# Mutations in a minibinder against a Streptomyces Asp23/Gls24 protein

## The starting design

The starting design was a 63-residue minibinder modelled against the edge of a β-sheet, and the adjacent helix, in an Asp23/Gls24 family envelope stress response protein from Streptomyces. All structures and outcomes described here were predicted, and none was measured.

Target: MIADTRRDRVAGAAAEAAQGVPGVAFLRPGVADLLRNRITERTPRRASLTANRTPGVRVGRDEGDGWHIDIRLVLRRGHRALDVTRAVRAAVVAVLPEEPVASLRITVTGIV

Starting binder: DSEKEFEEYLLKHGLIMYQNIFIGKTTIINKYIDPDGNKYAFAEVKDDKGRARLRLIAIIPPQ

Co-folded model of the target and the binder:
């Protein structure tokens, strides 16, 4: 049932939904993703953009239950983190109506 | 709105919201951190009139 393509689609949909929420400045990749991107980004190529097309979103699934989605975001100054994270949760759930979402973690990693 | 007032109280005392966790369709946890590194977990609950409230369920000191 789970394939890398379906996980990538879920991650892309979640990322797009989160980025559309007022108050989200951008999504921020994790430390491991940052280290990989630093090495690649020293020689910028279009392939590195494809390889990291859902920065700041990780999607996993344990033994056949639902998706576990982890989103890391930077908040725009002047927006309430509580309001923005609620809106992101609602937006992500709304774009995945046929997918079981077992958990969703949203981390505010900074404010700009 | 008493939730907004409560969050304003938290922010006045230096707590910053850093994480929201949604589990199992019904459980929502909001986490705040203070300047000393203490982490505060609040469950999002509804009062008798259906209004959202934050209920403290854990304080985790810095390691």

Binder strand 1 paired with the target strand through backbone hydrogen bonds from Tyr18, Asn20 and Phe22 to target Val108, Ile106 and Leu104, respectively. Binder Met17 lay against the target helix, while Glu3, Glu7 and Glu44 formed salt bridges with target arginines. Throughout, residues numbered 80 or above belong to the target, and all others to the binder.

## The face against the target helix and the supporting strands

Candidate 1 carried Asn20Ala, in strand 1, where the asparagine had touched target Thr85. The modelled interface improved, and this became the running best. Alanine kept that contact and the backbone bond to Ile106, while binder Phe22 gained contact with Thr85, Arg86 and Ile106. A smaller side chain probably let the surfaces settle together, despite losses that included the Glu3–Arg86 salt bridge.

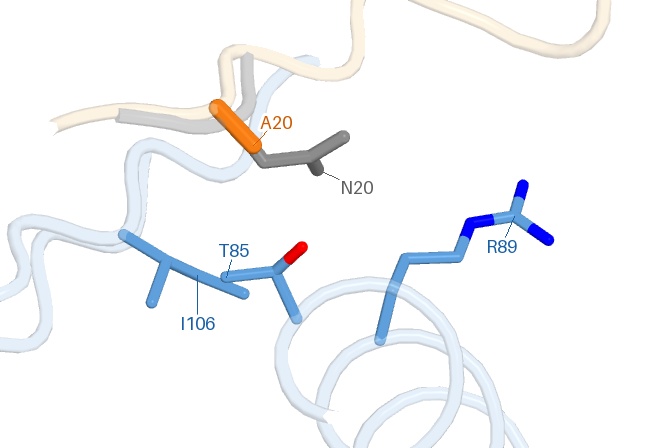
Asn20Ala, with the old side chain in gray, the new in orange, and target Thr85, Arg89 and Ile106 in blue. The close-ups each come from a single predicted structure, whose polar contacts are dashed; only those that persist from model to model count as bonds in the text.

In candidate 2, Leu54Phe replaced a strand 4 leucine that had no steady target contact. The modelled interface was essentially unchanged, and leucine was retained. The ring reached target Leu82 while Phe22 lost Thr85, so gain and loss may have cancelled.

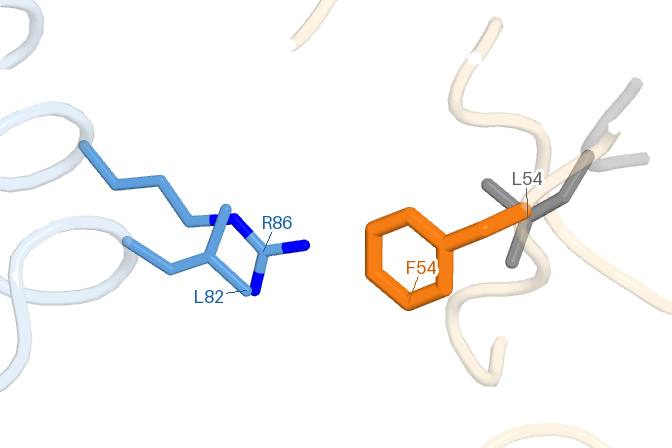
Leu54Phe beside target Leu82 and Arg86.

Candidate 3 introduced Ala20Trp where alanine had rested on target Thr85. The modelled interface deteriorated. Tryptophan touched Thr85, Arg89 and Ile106, but Phe22 lost Thr85, Arg86 and Ile106. The indole seemed to crowd the space between strand and helix.

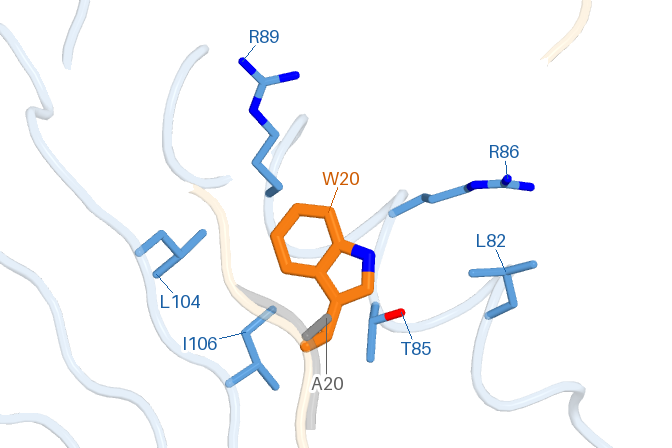
Ala20Trp among target residues including Thr85, Arg86, Arg89 and Ile106.

Val45Trp, in candidate 4, altered a strand 3 residue without steady target contact. This improved the modelled interface and joined Asn20Ala in the running best. Tryptophan made no steady contact either, so the contacts did not explain the gain.

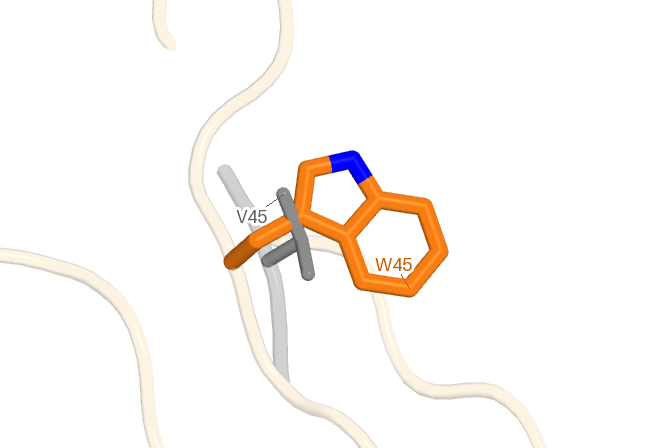
Val45Trp, with no target residue near enough to be drawn.

Candidate 5 placed Leu54Phe on the Trp45 background, where the leucine still lacked a steady target partner. This time the modelled interface deteriorated. The ring again met Leu82, but among other shifts Phe22 lost Thr85 and Ile106, and binder Gly24 lost a backbone hydrogen bond to Arg89. In both backgrounds, reaching Leu82 apparently came at a cost elsewhere.

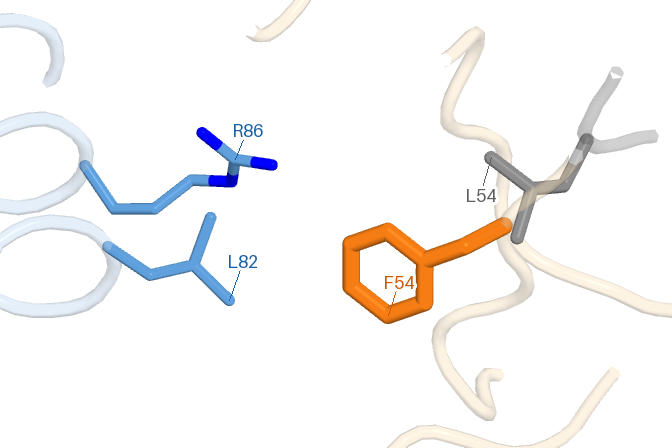
Leu54Phe with target Leu82 and Arg86.

## The paired strand

Candidate 6 carried Ala20Thr, replacing the methyl group that had met target Thr85. The modelled interface deteriorated. Threonine preserved the backbone bond to Ile106 but lost the Thr85 contact, suggesting that even a modest, branched enlargement fitted poorly.

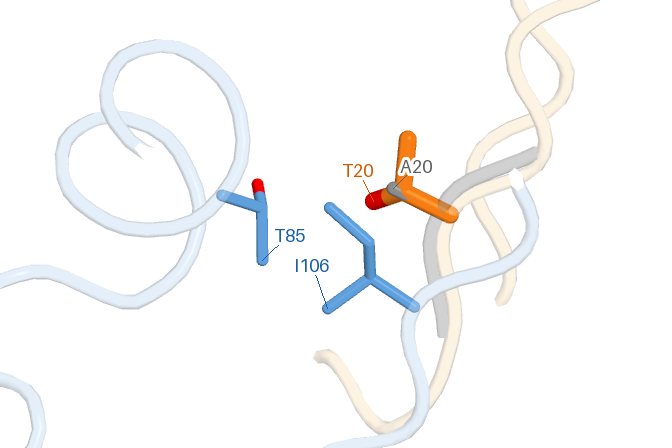
Ala20Thr beside target Thr85 and Ile106.

In candidate 7, Tyr18Met changed a residue whose only steady target contact was its backbone bond to Val108. A deterioration of the modelled interface followed. That bond survived, leaving no explanation in the contacts, although tyrosine's general preference for β-strands may have mattered.

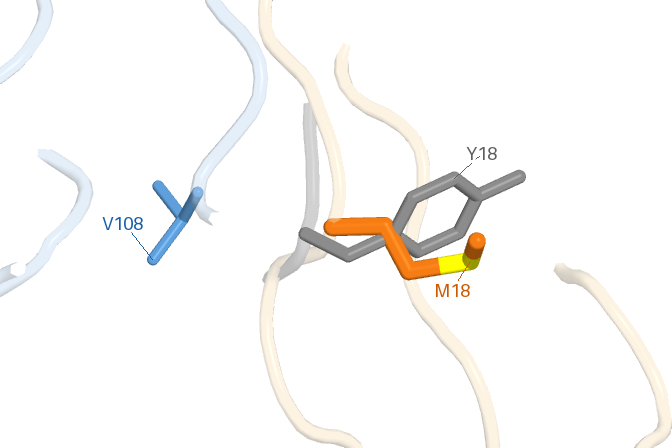
Tyr18Met opposite target Val108.

Candidate 8 introduced Met17Trp where methionine had nestled against target Ala81 and Leu82. The modelled interface deteriorated sharply. Tryptophan kept those partners and added Thr85 and Val108, but the Glu7–Arg80 salt bridge and the Ala20–Thr85 and Phe22–Arg86 contacts disappeared. The rigid ring probably could not adapt to the site as flexible methionine had.

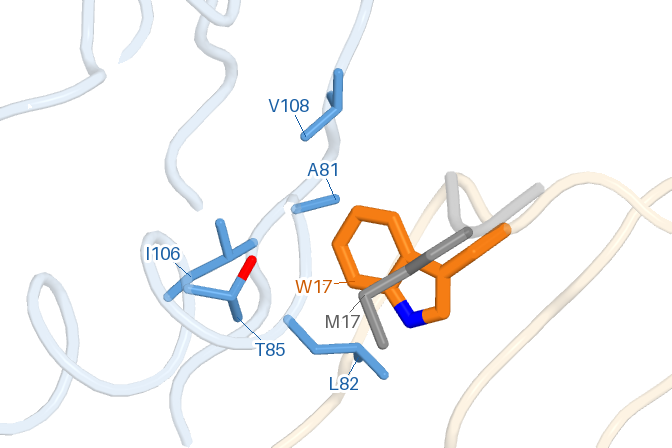
Met17Trp among target Ala81, Leu82, Thr85, Ile106 and Val108.

Ala20Phe, in candidate 9, again replaced the alanine lying against target Thr85. The result was a large deterioration in the modelled interface. Like tryptophan, phenylalanine touched Thr85, Arg89 and Ile106 while Phe22 lost Thr85, Arg86 and Ile106. Crowding was again plausible, though size alone could not explain why the larger tryptophan had done less harm.

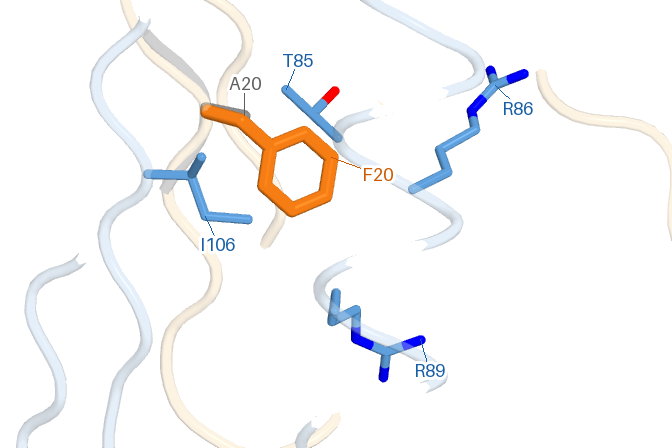
Ala20Phe with target Thr85, Arg86, Arg89 and Ile106.

Candidate 10 carried Phe22Glu, removing a ring that had contacted target Thr85, Arg86, Arg89 and Ile106. The modelled interface deteriorated greatly, and the binder could no longer be placed on the target with confidence. No new contacts could be assigned. Despite the nearby arginines, a carboxylate was presumably a poor substitute for a broad nonpolar surface.

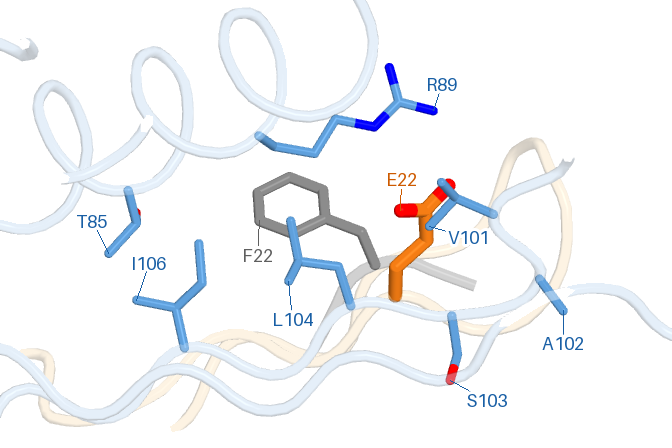
Phe22Glu laid onto the earlier design's pose, near target residues including Thr85, Arg89, Leu104 and Ile106.

In candidate 11, Gln19Glu altered a side chain that lay along target Arg105 and hydrogen-bonded to Thr107. The modelled interface held steady, and glutamine stayed. Glutamate kept both interactions and added a salt bridge to Arg105, whose benefit may have been offset by the cost of stripping water from the charges.

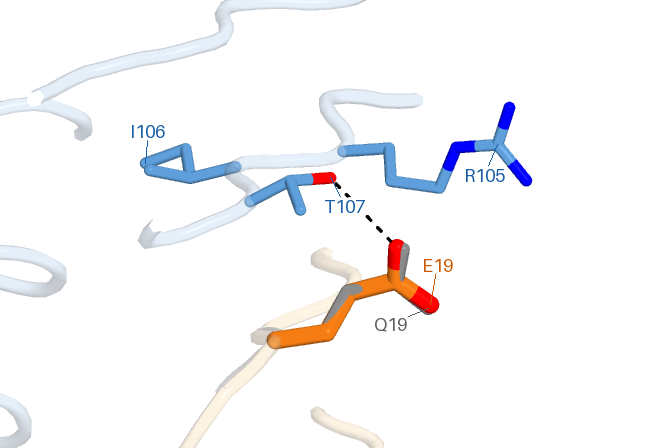
Gln19Glu opposite target Arg105, Ile106 and Thr107.

Candidate 12 introduced Gln19Thr at the same glutamine, the partner of Arg105 and Thr107. Here the modelled interface deteriorated. Threonine retained both interactions, but binder Lys31 now sat close to target Arg105. Repulsion between those positive charges, or a poorer fit of the shorter side chain, may have been responsible.

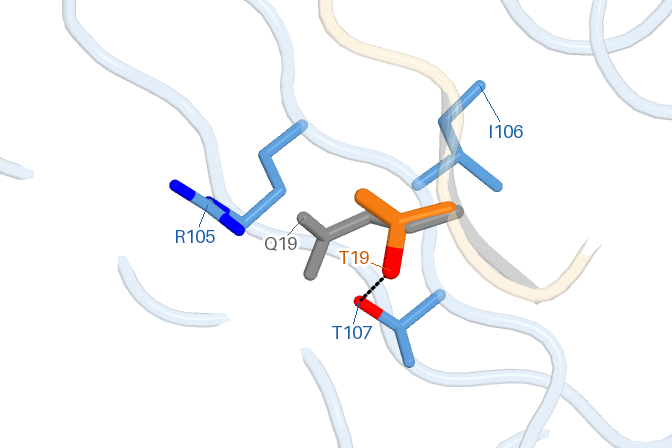
Gln19Thr with target Arg105, Ile106 and Thr107.

Met17Lys, in candidate 13, replaced the methionine touching target Ala81 and Leu82. The modelled interface deteriorated markedly. Lysine kept only Ala81, and although binder Glu3 and Glu7 gained contact with Leu82, the Glu7–Arg80 salt bridge was lost. A positive charge probably suited neither this nonpolar patch nor the arginines around it.

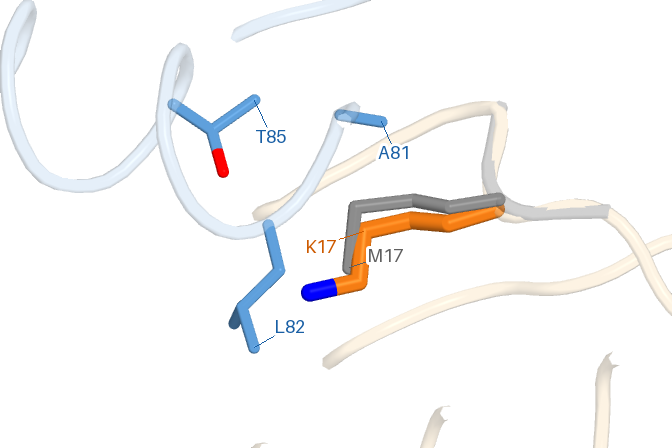
Met17Lys beside target Ala81, Leu82 and Thr85.

## Around target Arg80 and Arg105

Candidate 14 carried Glu7Asp, shortening the helix 1 residue that formed a salt bridge with target Arg80. Little changed in the modelled interface, and the mutation was not carried forward. Aspartate made the same bridge, suggesting some tolerance in reach.

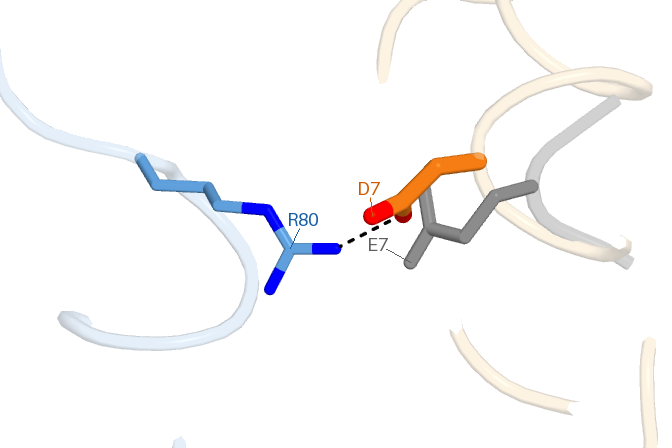
Glu7Asp beside target Arg80.

In candidate 15, Ile21Leu changed a strand 1 residue that leaned on target Arg105. The modelled interface remained comparable, so isoleucine was kept. Leucine made the same contact, and either isomer seemed able to cover the arginine's long side chain.

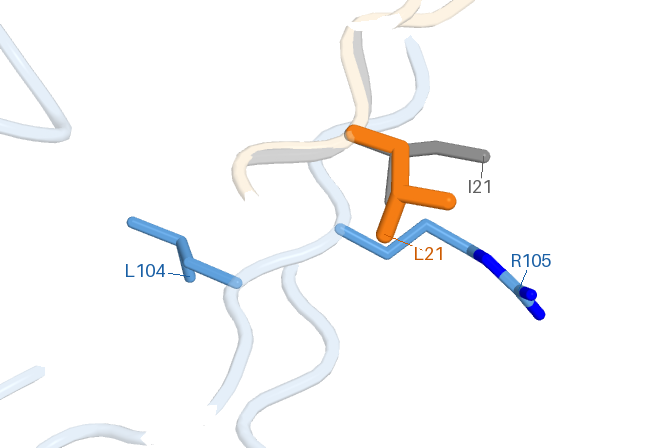
Ile21Leu with target Leu104 and Arg105.

Candidate 16 introduced Gln19Trp at the glutamine spanning target Arg105 and Thr107. The modelled interface deteriorated substantially. Tryptophan still touched Arg105, but the Thr107 hydrogen bond and the Ala20–Thr85 contact were lost. Together, the variants suggested that position 19 suited an unbranched polar side chain of glutamine's length.

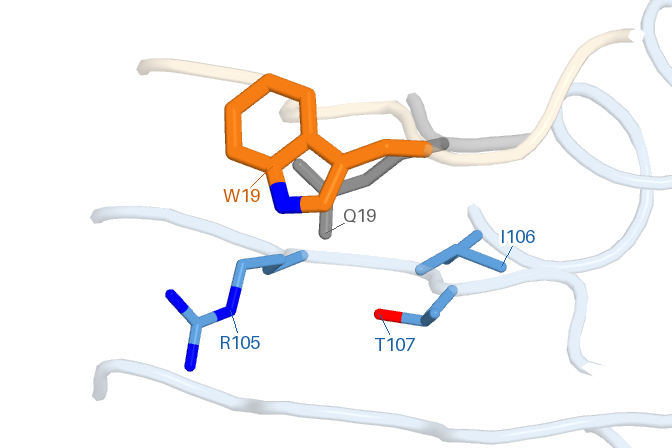
Gln19Trp opposite target Arg105, Ile106 and Thr107.

## The binder's N terminus and the centre of the paired strand

Asp1Met, in candidate 17, changed the binder's first residue, which had no steady target contact. The modelled interface improved, and the mutation entered the running best. Methionine also lacked steady contact, but Glu3 gained salt bridges to Arg80 and Arg86 while approaching the like-charged Asp83. Phe22 lost Thr85, Arg86 and Ile106, so those particular contacts were apparently dispensable. The benefit was probably indirect, perhaps arising through Glu3.

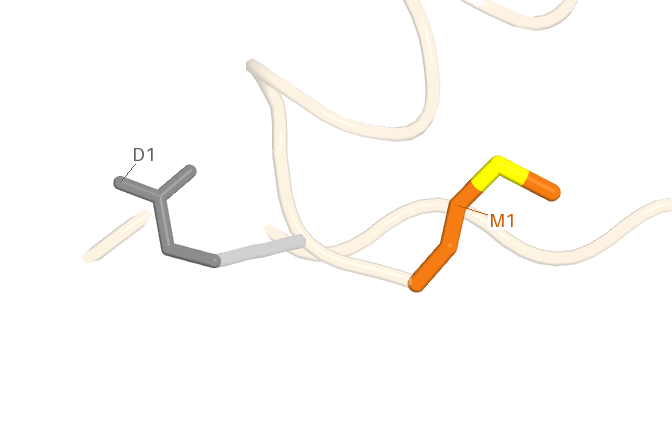
Asp1Met, with the old binder laid onto the new pose and no target residue near enough to be drawn.

Candidate 18 carried Ala20Asn, restoring the starting residue where alanine touched target Thr85. The modelled interface deteriorated severely. Asparagine kept the Thr85 contact and backbone pairing and hydrogen-bonded to Arg89, which gained contact with binder Ile28 but lost its bond to the Gly24 backbone. The new hydrogen bond apparently could not compensate for a larger, polar group at this site.

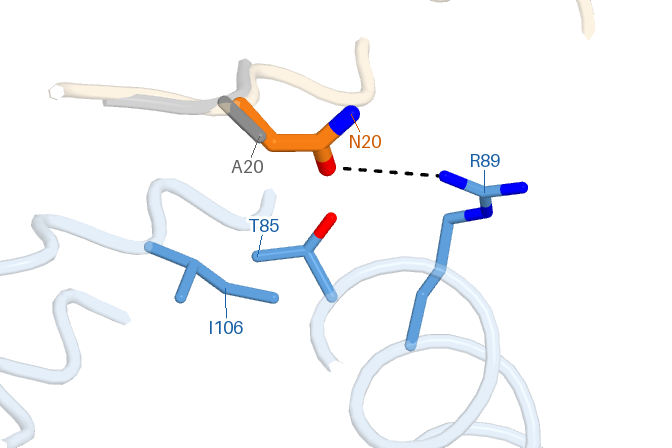
Ala20Asn with target Thr85, Arg89 and Ile106.

## The interface as a whole

The best design overall was candidate 17, which combined Asp1Met, Asn20Ala and Val45Trp. Its modelled interface was greatly improved over the start and was predicted with confidence.

Final binder: MSEKEFEEYLLKHGLIMYQAIFIGKTTIINKYIDPDGNKYAFAEWKDDKGRARLRLIAIIPPQ

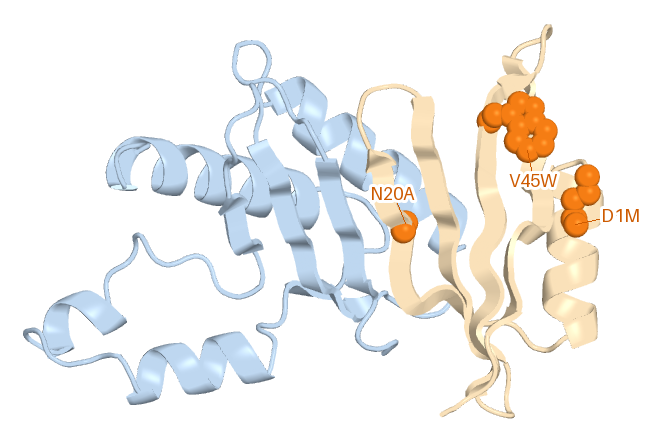
The final complex, with the target in pale blue, the binder in pale orange, and side chains that differ from the start as orange spheres.

The predictions favored a binder strand paired with target Leu104, Ile106 and Val108, with acidic binder residues 3, 7 and 44 meeting Arg80 and Arg86. Along that strand, they preferred flexible, nonpolar Met17 against Ala81 and Leu82, glutamine or glutamate at 19 across Arg105 and Thr107, small Ala20 against Thr85, isoleucine or leucine at 21, and aromatic Phe22 against Arg89 and Leu104. Tyr18, Trp45 and Met1 were also preferred, although their side chains had no steady target contact.

The predictions disfavored every larger residue tried at 20, tryptophan at 17 or 19, threonine at 19, lysine at 17 and glutamate at 22, and gave no reason to enlarge Leu54. Bulky side chains that touched more of the target repeatedly did so at the expense of other contacts, without improving the modelled interface.